Our target was a metal-dependent hydrolase from Desulfobacteraceae, or possibly one domain of it. Its site combined a strand with a neighbouring helical surface, largely hydrophobic and bordered by charges.

Here is the target: MQKRWGSLSDKGTVTLNTDLIGAPKECIEYVIMHELCHLKYNDHSPDFYKYLDSVIPGWERIKHKL

And here is the starting nanobody: QVQLQESGGGLVQAGGSLRLSCAASGSTDSISLMGWYRQAPGKQRELVAHSSRGGTTYYADSVKGRFTISRDNAKNTVYLQMNSLKPEDTAVYYCNAISREAYYRLTIYWGQGTQVTVSS

A model of the two together, with the target as the first chain:
Amino acid sequence: MQKRWGSLSDKGTVTLNTDLIGAPKECIEYVIMHELCHLKYNDHSPDFYKYLDSVIPGWERIKHKL
Amino acid sequence: QVQLQESGGGLVQAGGSLRLSCAASGSTDSISLMGWYRQAPGKQRELVAHSSRGGTTYYADSVKGRFTISRDNAKNTVYLQMNSLKPEDTAVYYCNAISREAYYRLTIYWGQGTQVTVSS
Repeated sequence: MQKRWGSLSDKGTVTLNTDLIGAPKECIEYVIMHELCHLKYNDHSPDFYKYLDSVIPGWERIKHKL
Repeated sequence: QVQLQESGGGLVQAGGSLRLSCAASGSTDSISLMGWYRQAPGKQRELVAHSSRGGTTYYADSVKGRFTISRDNAKNTVYLQMNSLKPEDTAVYYCNAISREAYYRLTIYWGQGTQVTVSS
């Protein structure tokens, strides 16, 4: 993933990339849920993506709209 | 400045049911997502279920078909109906709320946690 759409701070703040202005609601929710998955896995390992897929089935389709 | 009040945890036998509740107060109009996480000893906090204000729901695979999240937007309250409980569901359950504090900034608020213990 070359572009960072969001971040999660140690203090519990999610910051969204301003390039998301006008993005569909499902894309915004995808970014939020992706960052929340880092509460369990703090990298982009295969385990992270298995977890993400379990939480948001079909997330790759949503991501491609970005 | 959202406050979350949890209730409904306890001890239950395997196969049983519990219903968790979490009421939000304060700046509740800005809340986009409310839901439940859980943390068992020695493990990371993991998603159980989330519900958006618009009614979209998200579940962990481990609870699908057994747990149901629901939300009363008028009361700013989220519920977790937990059926067919297993010992593996034993954990501290945390309510959370995701509040949009600014256009590109959201804050995660957490409840204090409520213990759910499922005995075999």

The binder's CDR3 ran along the strand, with Y104, L106 and I108 making backbone hydrogen bonds to target L16, V14 and G12, numbering sequentially along each chain. CDR2 and the framework met the helices. Every structure and outcome you will meet was computed from modelled interfaces, not measured.

## Candidate 1

We began with Y to E at position 103 and R to T at 105, where the binder had rested on target I21 and T13, respectively. The pair was predicted to be highly detrimental to binding. No reliable pose emerged, though a charge may have suited hydrophobic I21 poorly.

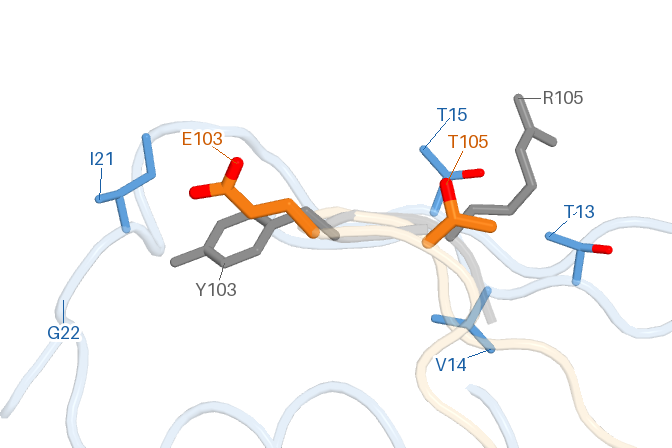
Replacements at 103 (Y to E) and 105 (R to T) near target T13 and I21, with old side chains gray, new ones orange and target residues blue. Each close-up shows one of several predicted models, with close polar atoms joined by dashes; the text goes by what most predictions agree on, which may be fewer bonds.

## Candidate 2

Next came R to Y at position 105, beside target T13, and T to F at 107, which had grazed target G12 and T13. This variant was expected to bind far less strongly than the start. It could not be placed reliably, so contacts offered no explanation.

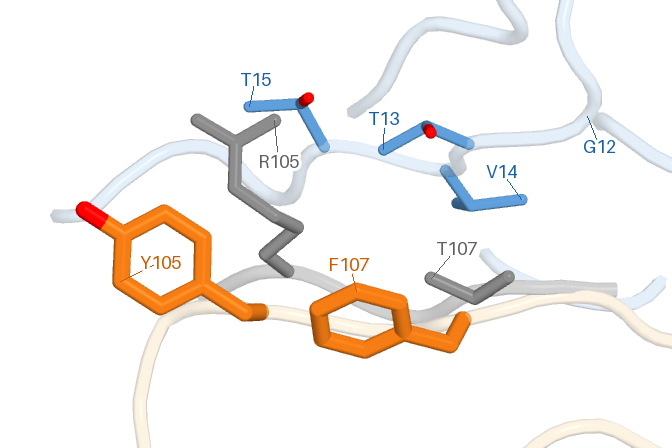
R to Y at 105 and T to F at 107, overlaid on the earlier pose along target G12 to T15.

## Candidate 3

This candidate combined T to D at position 56, R to E at 105 and I to L at 108. The threonine had brushed target E29, the arginine had touched T13, and the isoleucine had covered G12, V14 and L36. Together, the replacements were predicted to impair binding severely. The pose was uncertain, but aspartate may have repelled target E29.

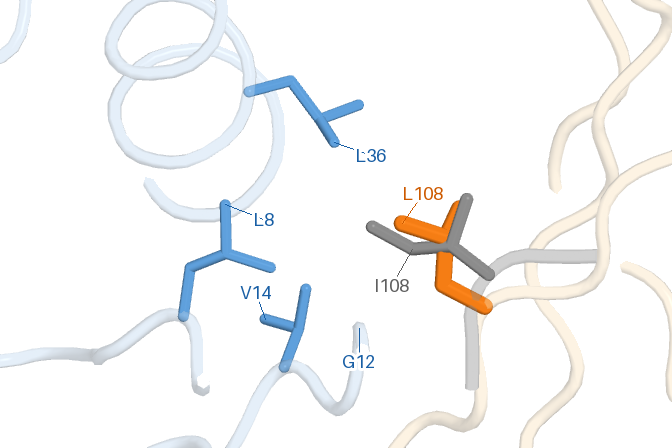
I to L at 108, among target L8, G12, V14 and L36.

## Candidate 4

Now take T to Q at position 56, near target E29, with I to V at 108, over target G12, V14 and L36. Predicted affinity went sharply down, and the start remained the running best. No dependable pose resulted; perhaps the shorter valine left hydrophobic space unfilled.

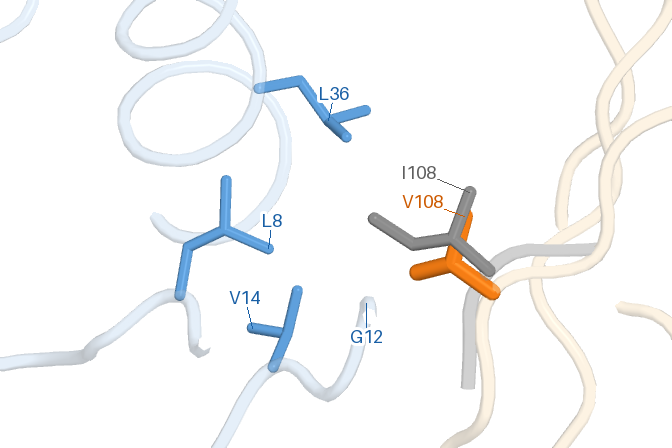
I to V at 108, overlaid on the earlier pose near target V14 and L36.

## Candidate 5

Here we had Y to F at position 103, L to V at 106 and T to K at 107. The tyrosine had contacted target I21, the leucine V14 and L16, and the threonine, faintly, G12 and T13. As modelled, this was a roughly neutral change for binding, and it was not kept.

Binder F103 met target L20 and I21, V106 kept its backbone bond and touched target V14, L16 and I32, and K107 stayed peripheral. Preserving hydrophobic character apparently preserved the fit.

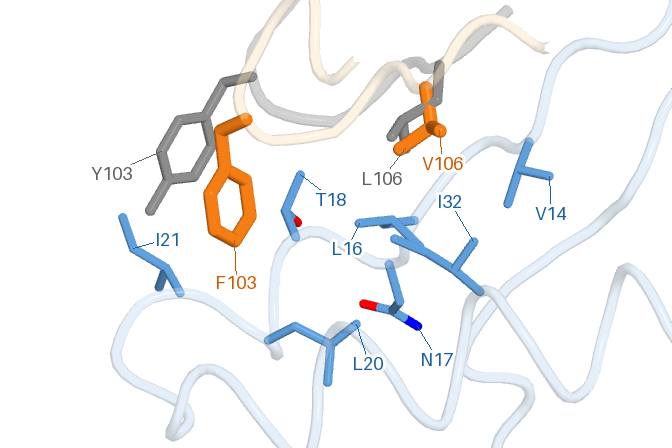
Y to F at 103 and L to V at 106, with target V14, L16, L20, I21 and I32.

## Candidate 6

Then came T to R at position 56, at the fringe of target E29, and I to L at 108, against target G12, V14 and L36. Versus the running best, this variant was predicted to be the stronger binder, and both replacements were carried forward.

Binder R56 formed a salt bridge with target E29 and leaned on E26. L108 kept its backbone bond while trading target V14 for L8. Elsewhere, binder Y58 gained target I56, and Y104 lost its packing against target L16. Since candidate 3 also carried L108, charge complementarity was an appealing explanation, though neither replacement was tested alone.

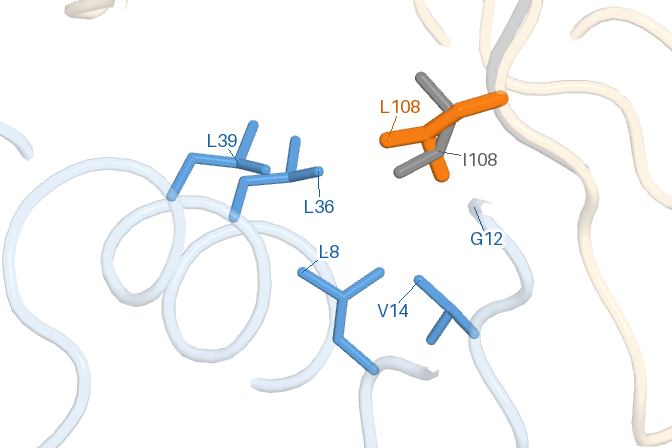
I to L at 108, with target L8, G12, V14, L36 and L39.

## Candidate 7

On that background came L to D at position 106 and L to Q at 108. The first leucine had contacted target V14, L16 and I32, the second L8, G12 and L36. The pair was predicted to be very harmful to binding. No trustworthy pose emerged, plausibly because burying polar groups against hydrophobic ones is costly.

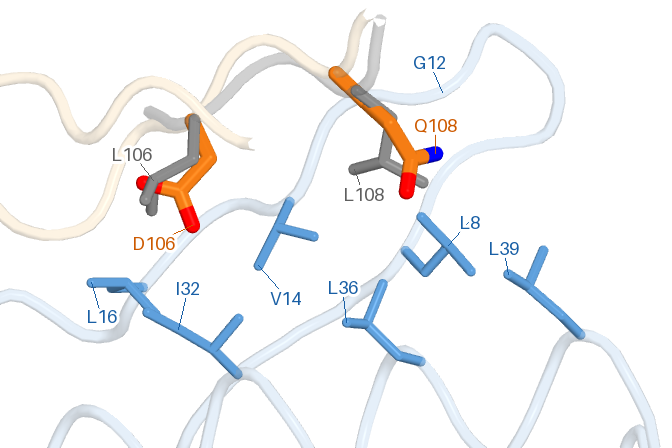
L to D at 106 and L to Q at 108, overlaid on the earlier pose near target V14, I32 and L36.

## Candidate 8

This one joined H to W at position 50, R to G at 56 and Y to Q at 104. The old side chains had engaged target M33, E26 with E29, and T18, respectively. The variant was expected to bind much less strongly. Its pose was unresolved, but glycine could not supply the salt bridge, and tryptophan may have crowded target M33.

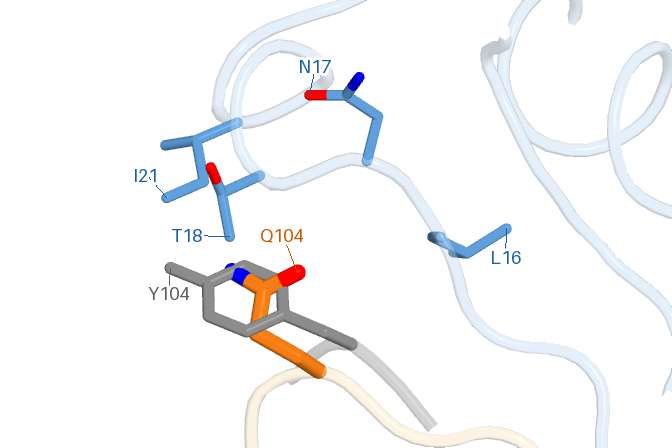
Y to Q at 104, overlaid on the earlier pose near target L16 and T18.

## Candidate 9

Consider R to L at position 105, next to target T13, with L to H at 108, among target L8, G12 and L36. As modelled, these replacements impaired binding greatly. Without a settled pose, we could only suspect that polar histidine suited that hydrophobic patch poorly.

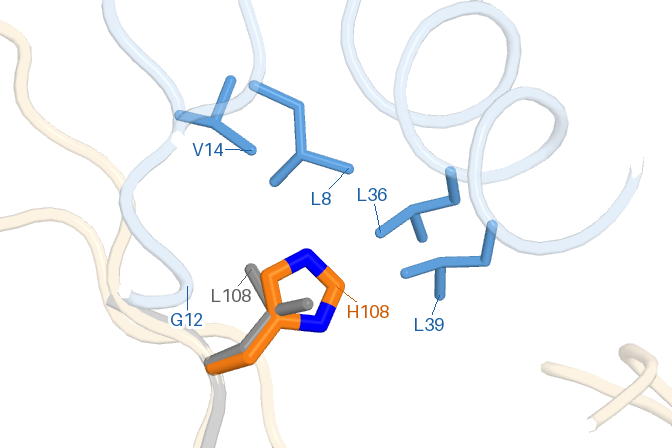
L to H at 108, overlaid on the earlier pose near target L8 and L36.

## Candidate 10

Next were L to Q at position 106 and L to W at 108, where the leucines had covered target L8, V14, L16, I32 and L36. Computed affinity fell steeply, and no convincing pose appeared. Glutamine may have been too polar, or tryptophan too bulky.

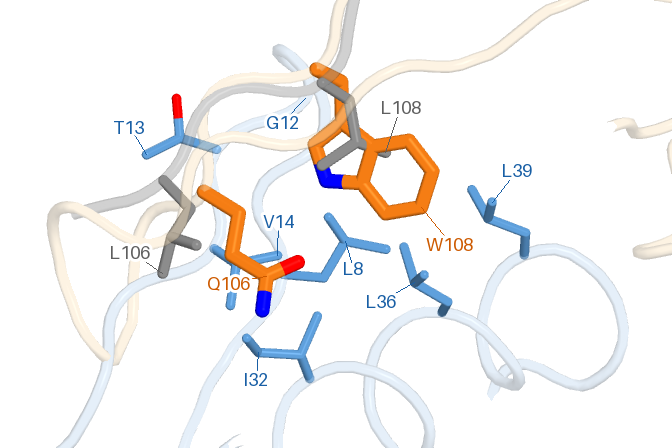
L to Q at 106 and L to W at 108, overlaid on the earlier pose near target L8, V14 and I32.

## Candidate 11

Here R to D at position 56 changed the partner of target E29, and L to M at 106 changed that of target V14, L16 and I32. The combination was a major predicted setback for binding. The pose was uncertain, but turning a salt bridge into a pair of like charges seemed a likely cause.

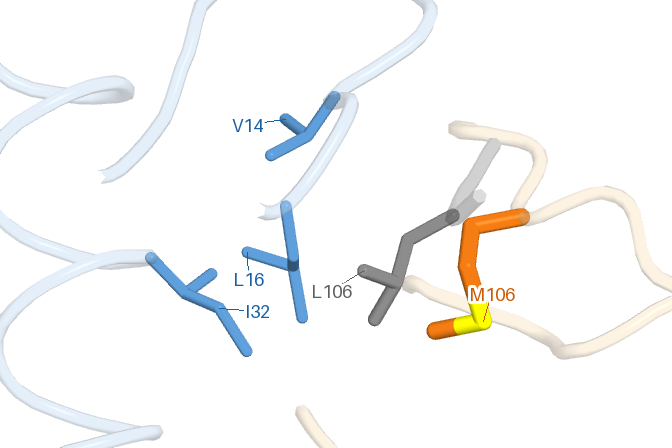
L to M at 106, overlaid on the earlier pose near target V14, L16 and I32.

## Candidate 12

We then had I to W at position 98, against target L36, and Y to S at 104, against target T18. Versus the running best, this was expected to be a far weaker binder. No clear pose emerged; tryptophan might have crowded the helix, while serine offered little packing surface.

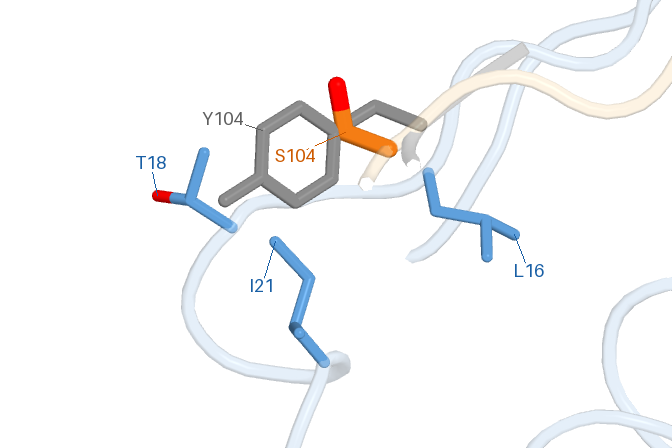
Y to S at 104, with target L16, T18 and I21.

## Candidate 13

This candidate brought R to W at position 100, Y to F at 103 and R to E at 105. Binder R100 had only skimmed target L16 and I28, Y103 had brushed L16, and R105 had rested on T13. The set was predicted to be beneficial for binding, and it became the running best.

Binder W100 now lay against target L16 and I28, F103 reached I21, and E105 still touched T13. The added hydrophobic contact plausibly helped, though no single replacement could claim the credit.

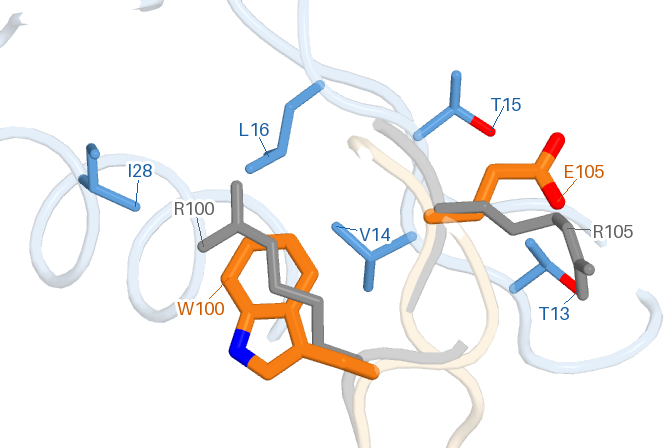
R to W at 100 and R to E at 105, with target T13, L16 and I28.

## Candidate 14

Next came S to E at position 32, in CDR1, and A to S at 102, in CDR3. Neither old residue had touched the target consistently. This variant was predicted to bind more strongly, and both replacements were kept. Yet binder S102 found no lasting partner, and E32 sat near the like charge of target E29. The contacts did not explain the gain.

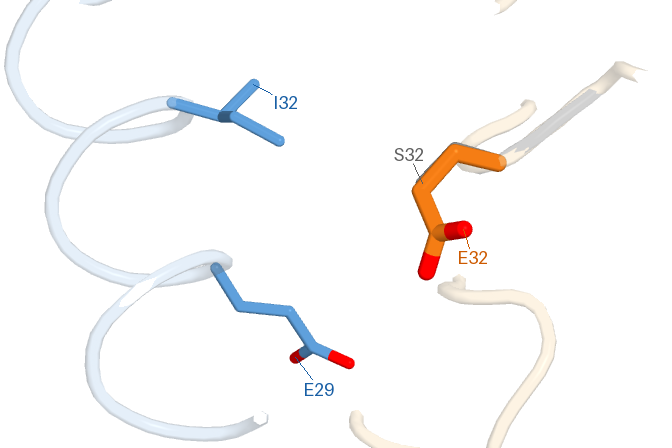
S to E at binder position 32, near target E29 and I32.

## Candidate 15

Now take I to V at position 98, beside target L36, with L to A at 106, over target V14, L16 and I32. The pair was predicted to impair binding substantially.

Binder V98 only grazed target I32 and L36, while A106 kept its backbone bond but lost its packing. Contacts gained elsewhere, including a salt bridge from binder E32 to target K25, apparently could not make up for an underfilled hydrophobic centre.

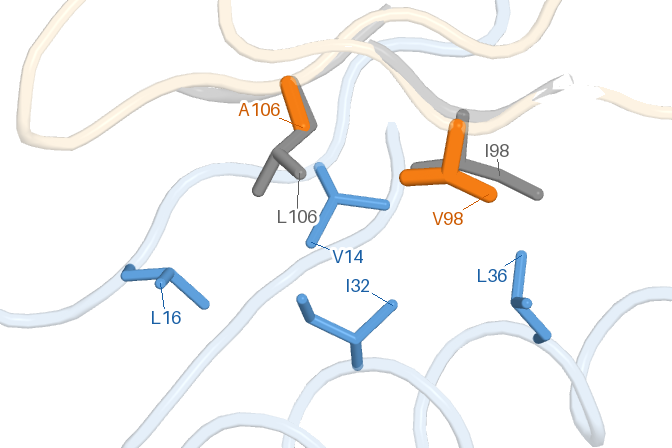
I to V at 98 and L to A at 106, with target V14, L16, I32 and L36.

## Candidate 16

Here R to I at position 56 and Y to R at 59 accompanied L to A at 106. The arginine had paired with target E29, the tyrosine had skimmed S54 and V55, and the leucine had covered V14, L16 and I32. Expected affinity dropped a long way.

Binder A106 again kept only its backbone bond, and R59 stayed marginal. Target E29 lost both its salt bridge and a hydrogen bond from binder S52. These losses presumably outweighed some new framework contacts.

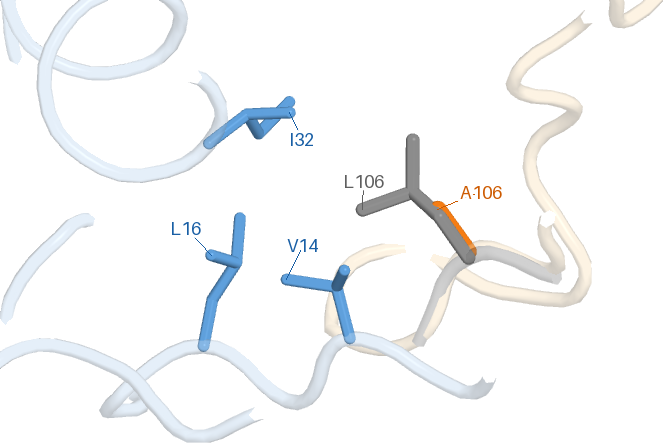
L to A at 106, with target V14, L16 and I32.

## Candidate 17

Then came L to P at position 33, against target I32, and Y to F at 58, which had hydrogen-bonded to target E29 and touched M33 and I56. As modelled, this was a large setback for binding.

Binder F58 kept the ring contacts but lacked the hydroxyl for that bond. P33 made no steady contact, and L106 also lost target I32. Either the missing bond or the disturbed packing could have been responsible.

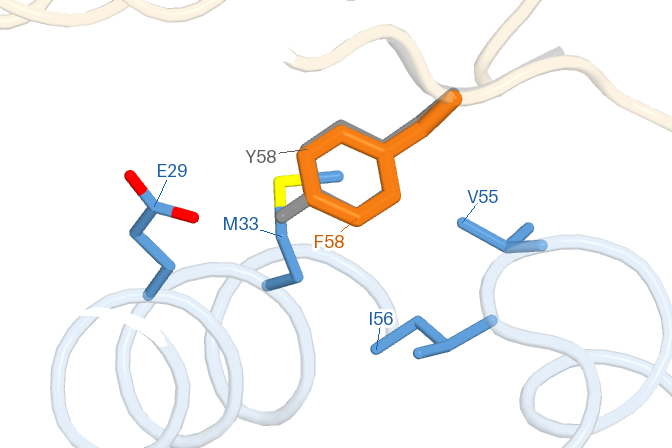
Y to F at 58, with target E29, M33 and I56.

## Candidate 18

E to S at position 32, near target E29, and W to R at 100, against target L16 and I28, restored two starting residues. Versus the running best, this was predicted to be the weaker binder. Binder S32 had no consistent partner, and R100 scarcely reached the hydrophobic pair. That suggested a useful role for tryptophan without isolating it.

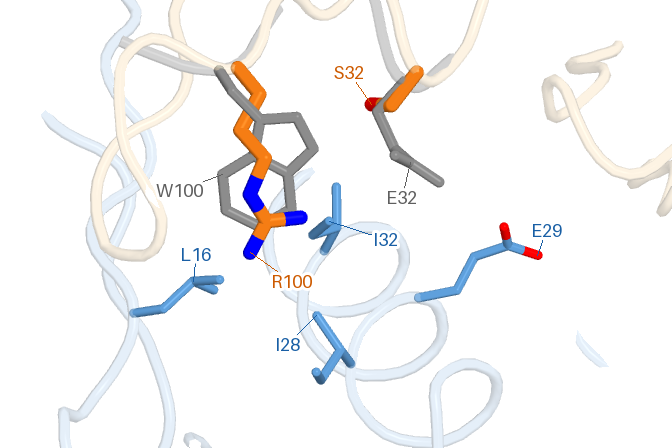
E to S at 32 and W to R at 100, with target L16, I28 and E29.

## Candidate 19

Consider I to L at position 98, against target L36, with Y to R at 104, against target T18. The pair was predicted to be detrimental to binding.

Binder L98 made only glancing contacts, and R104 kept its backbone bond but lost target T18. Binder L33, W100 and L108 also lost target I32, I28 and L8, respectively, suggesting a looser centre despite added framework contacts.

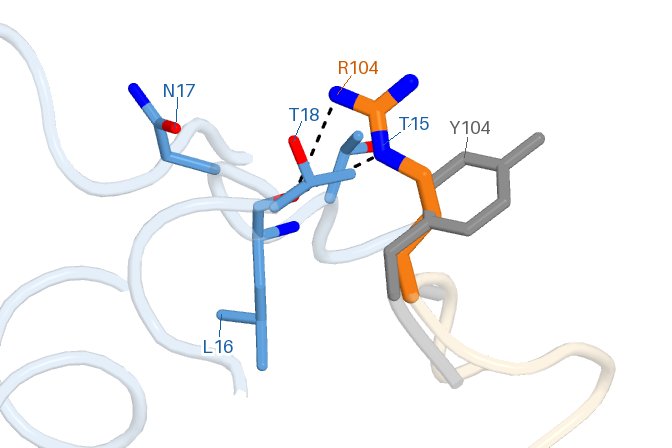
Y to R at 104, with target T15 to T18.

## What the predictions favored

The overall best was candidate 14, predicted to bind far better than the start: QVQLQESGGGLVQAGGSLRLSCAASGSTDSIELMGWYRQAPGKQRELVAHSSRGGRTYYADSVKGRFTISRDNAKNTVYLQMNSLKPEDTAVYYCNAISWESFYELTLYWGQGTQVTVSS

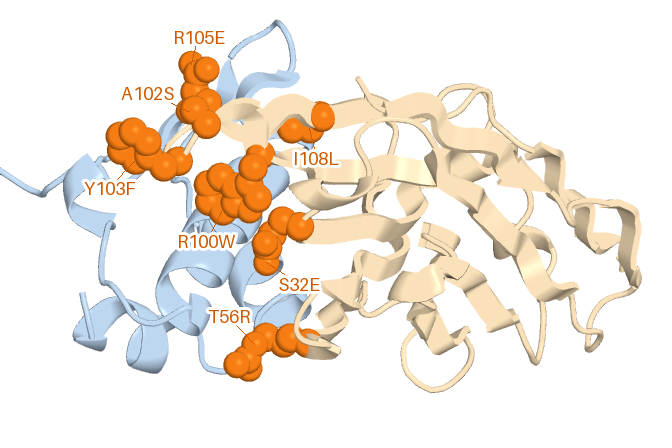
The whole final complex, with the target pale blue, the binder pale orange and side chains that differ from the start as orange spheres.

That design carried E32, R56, W100, S102, F103, E105 and L108 as replacements, each acquired in company with others.

So what did this target want? The predictions favored a CDR3 paired with the target strand through the backbones of binder 104, 106 and 108, with side chains filling the hydrophobic surface alongside. That meant tyrosine at 104, leucine or perhaps valine at 106, leucine at 108, isoleucine at 98 and probably tryptophan at 100. Around target E29, they favored a positive charge at binder 56 and hydroxyls at 52 and 58, while binder L33, Y37, L47, H50 and W110 covered the helices.

They disfavored combinations that put alanine at 106, polar groups at 106 or 108, tryptophan at 98 or 108, or an acid at 56. Keeping the backbone bonds was not enough in these models when the side chains around them no longer fitted.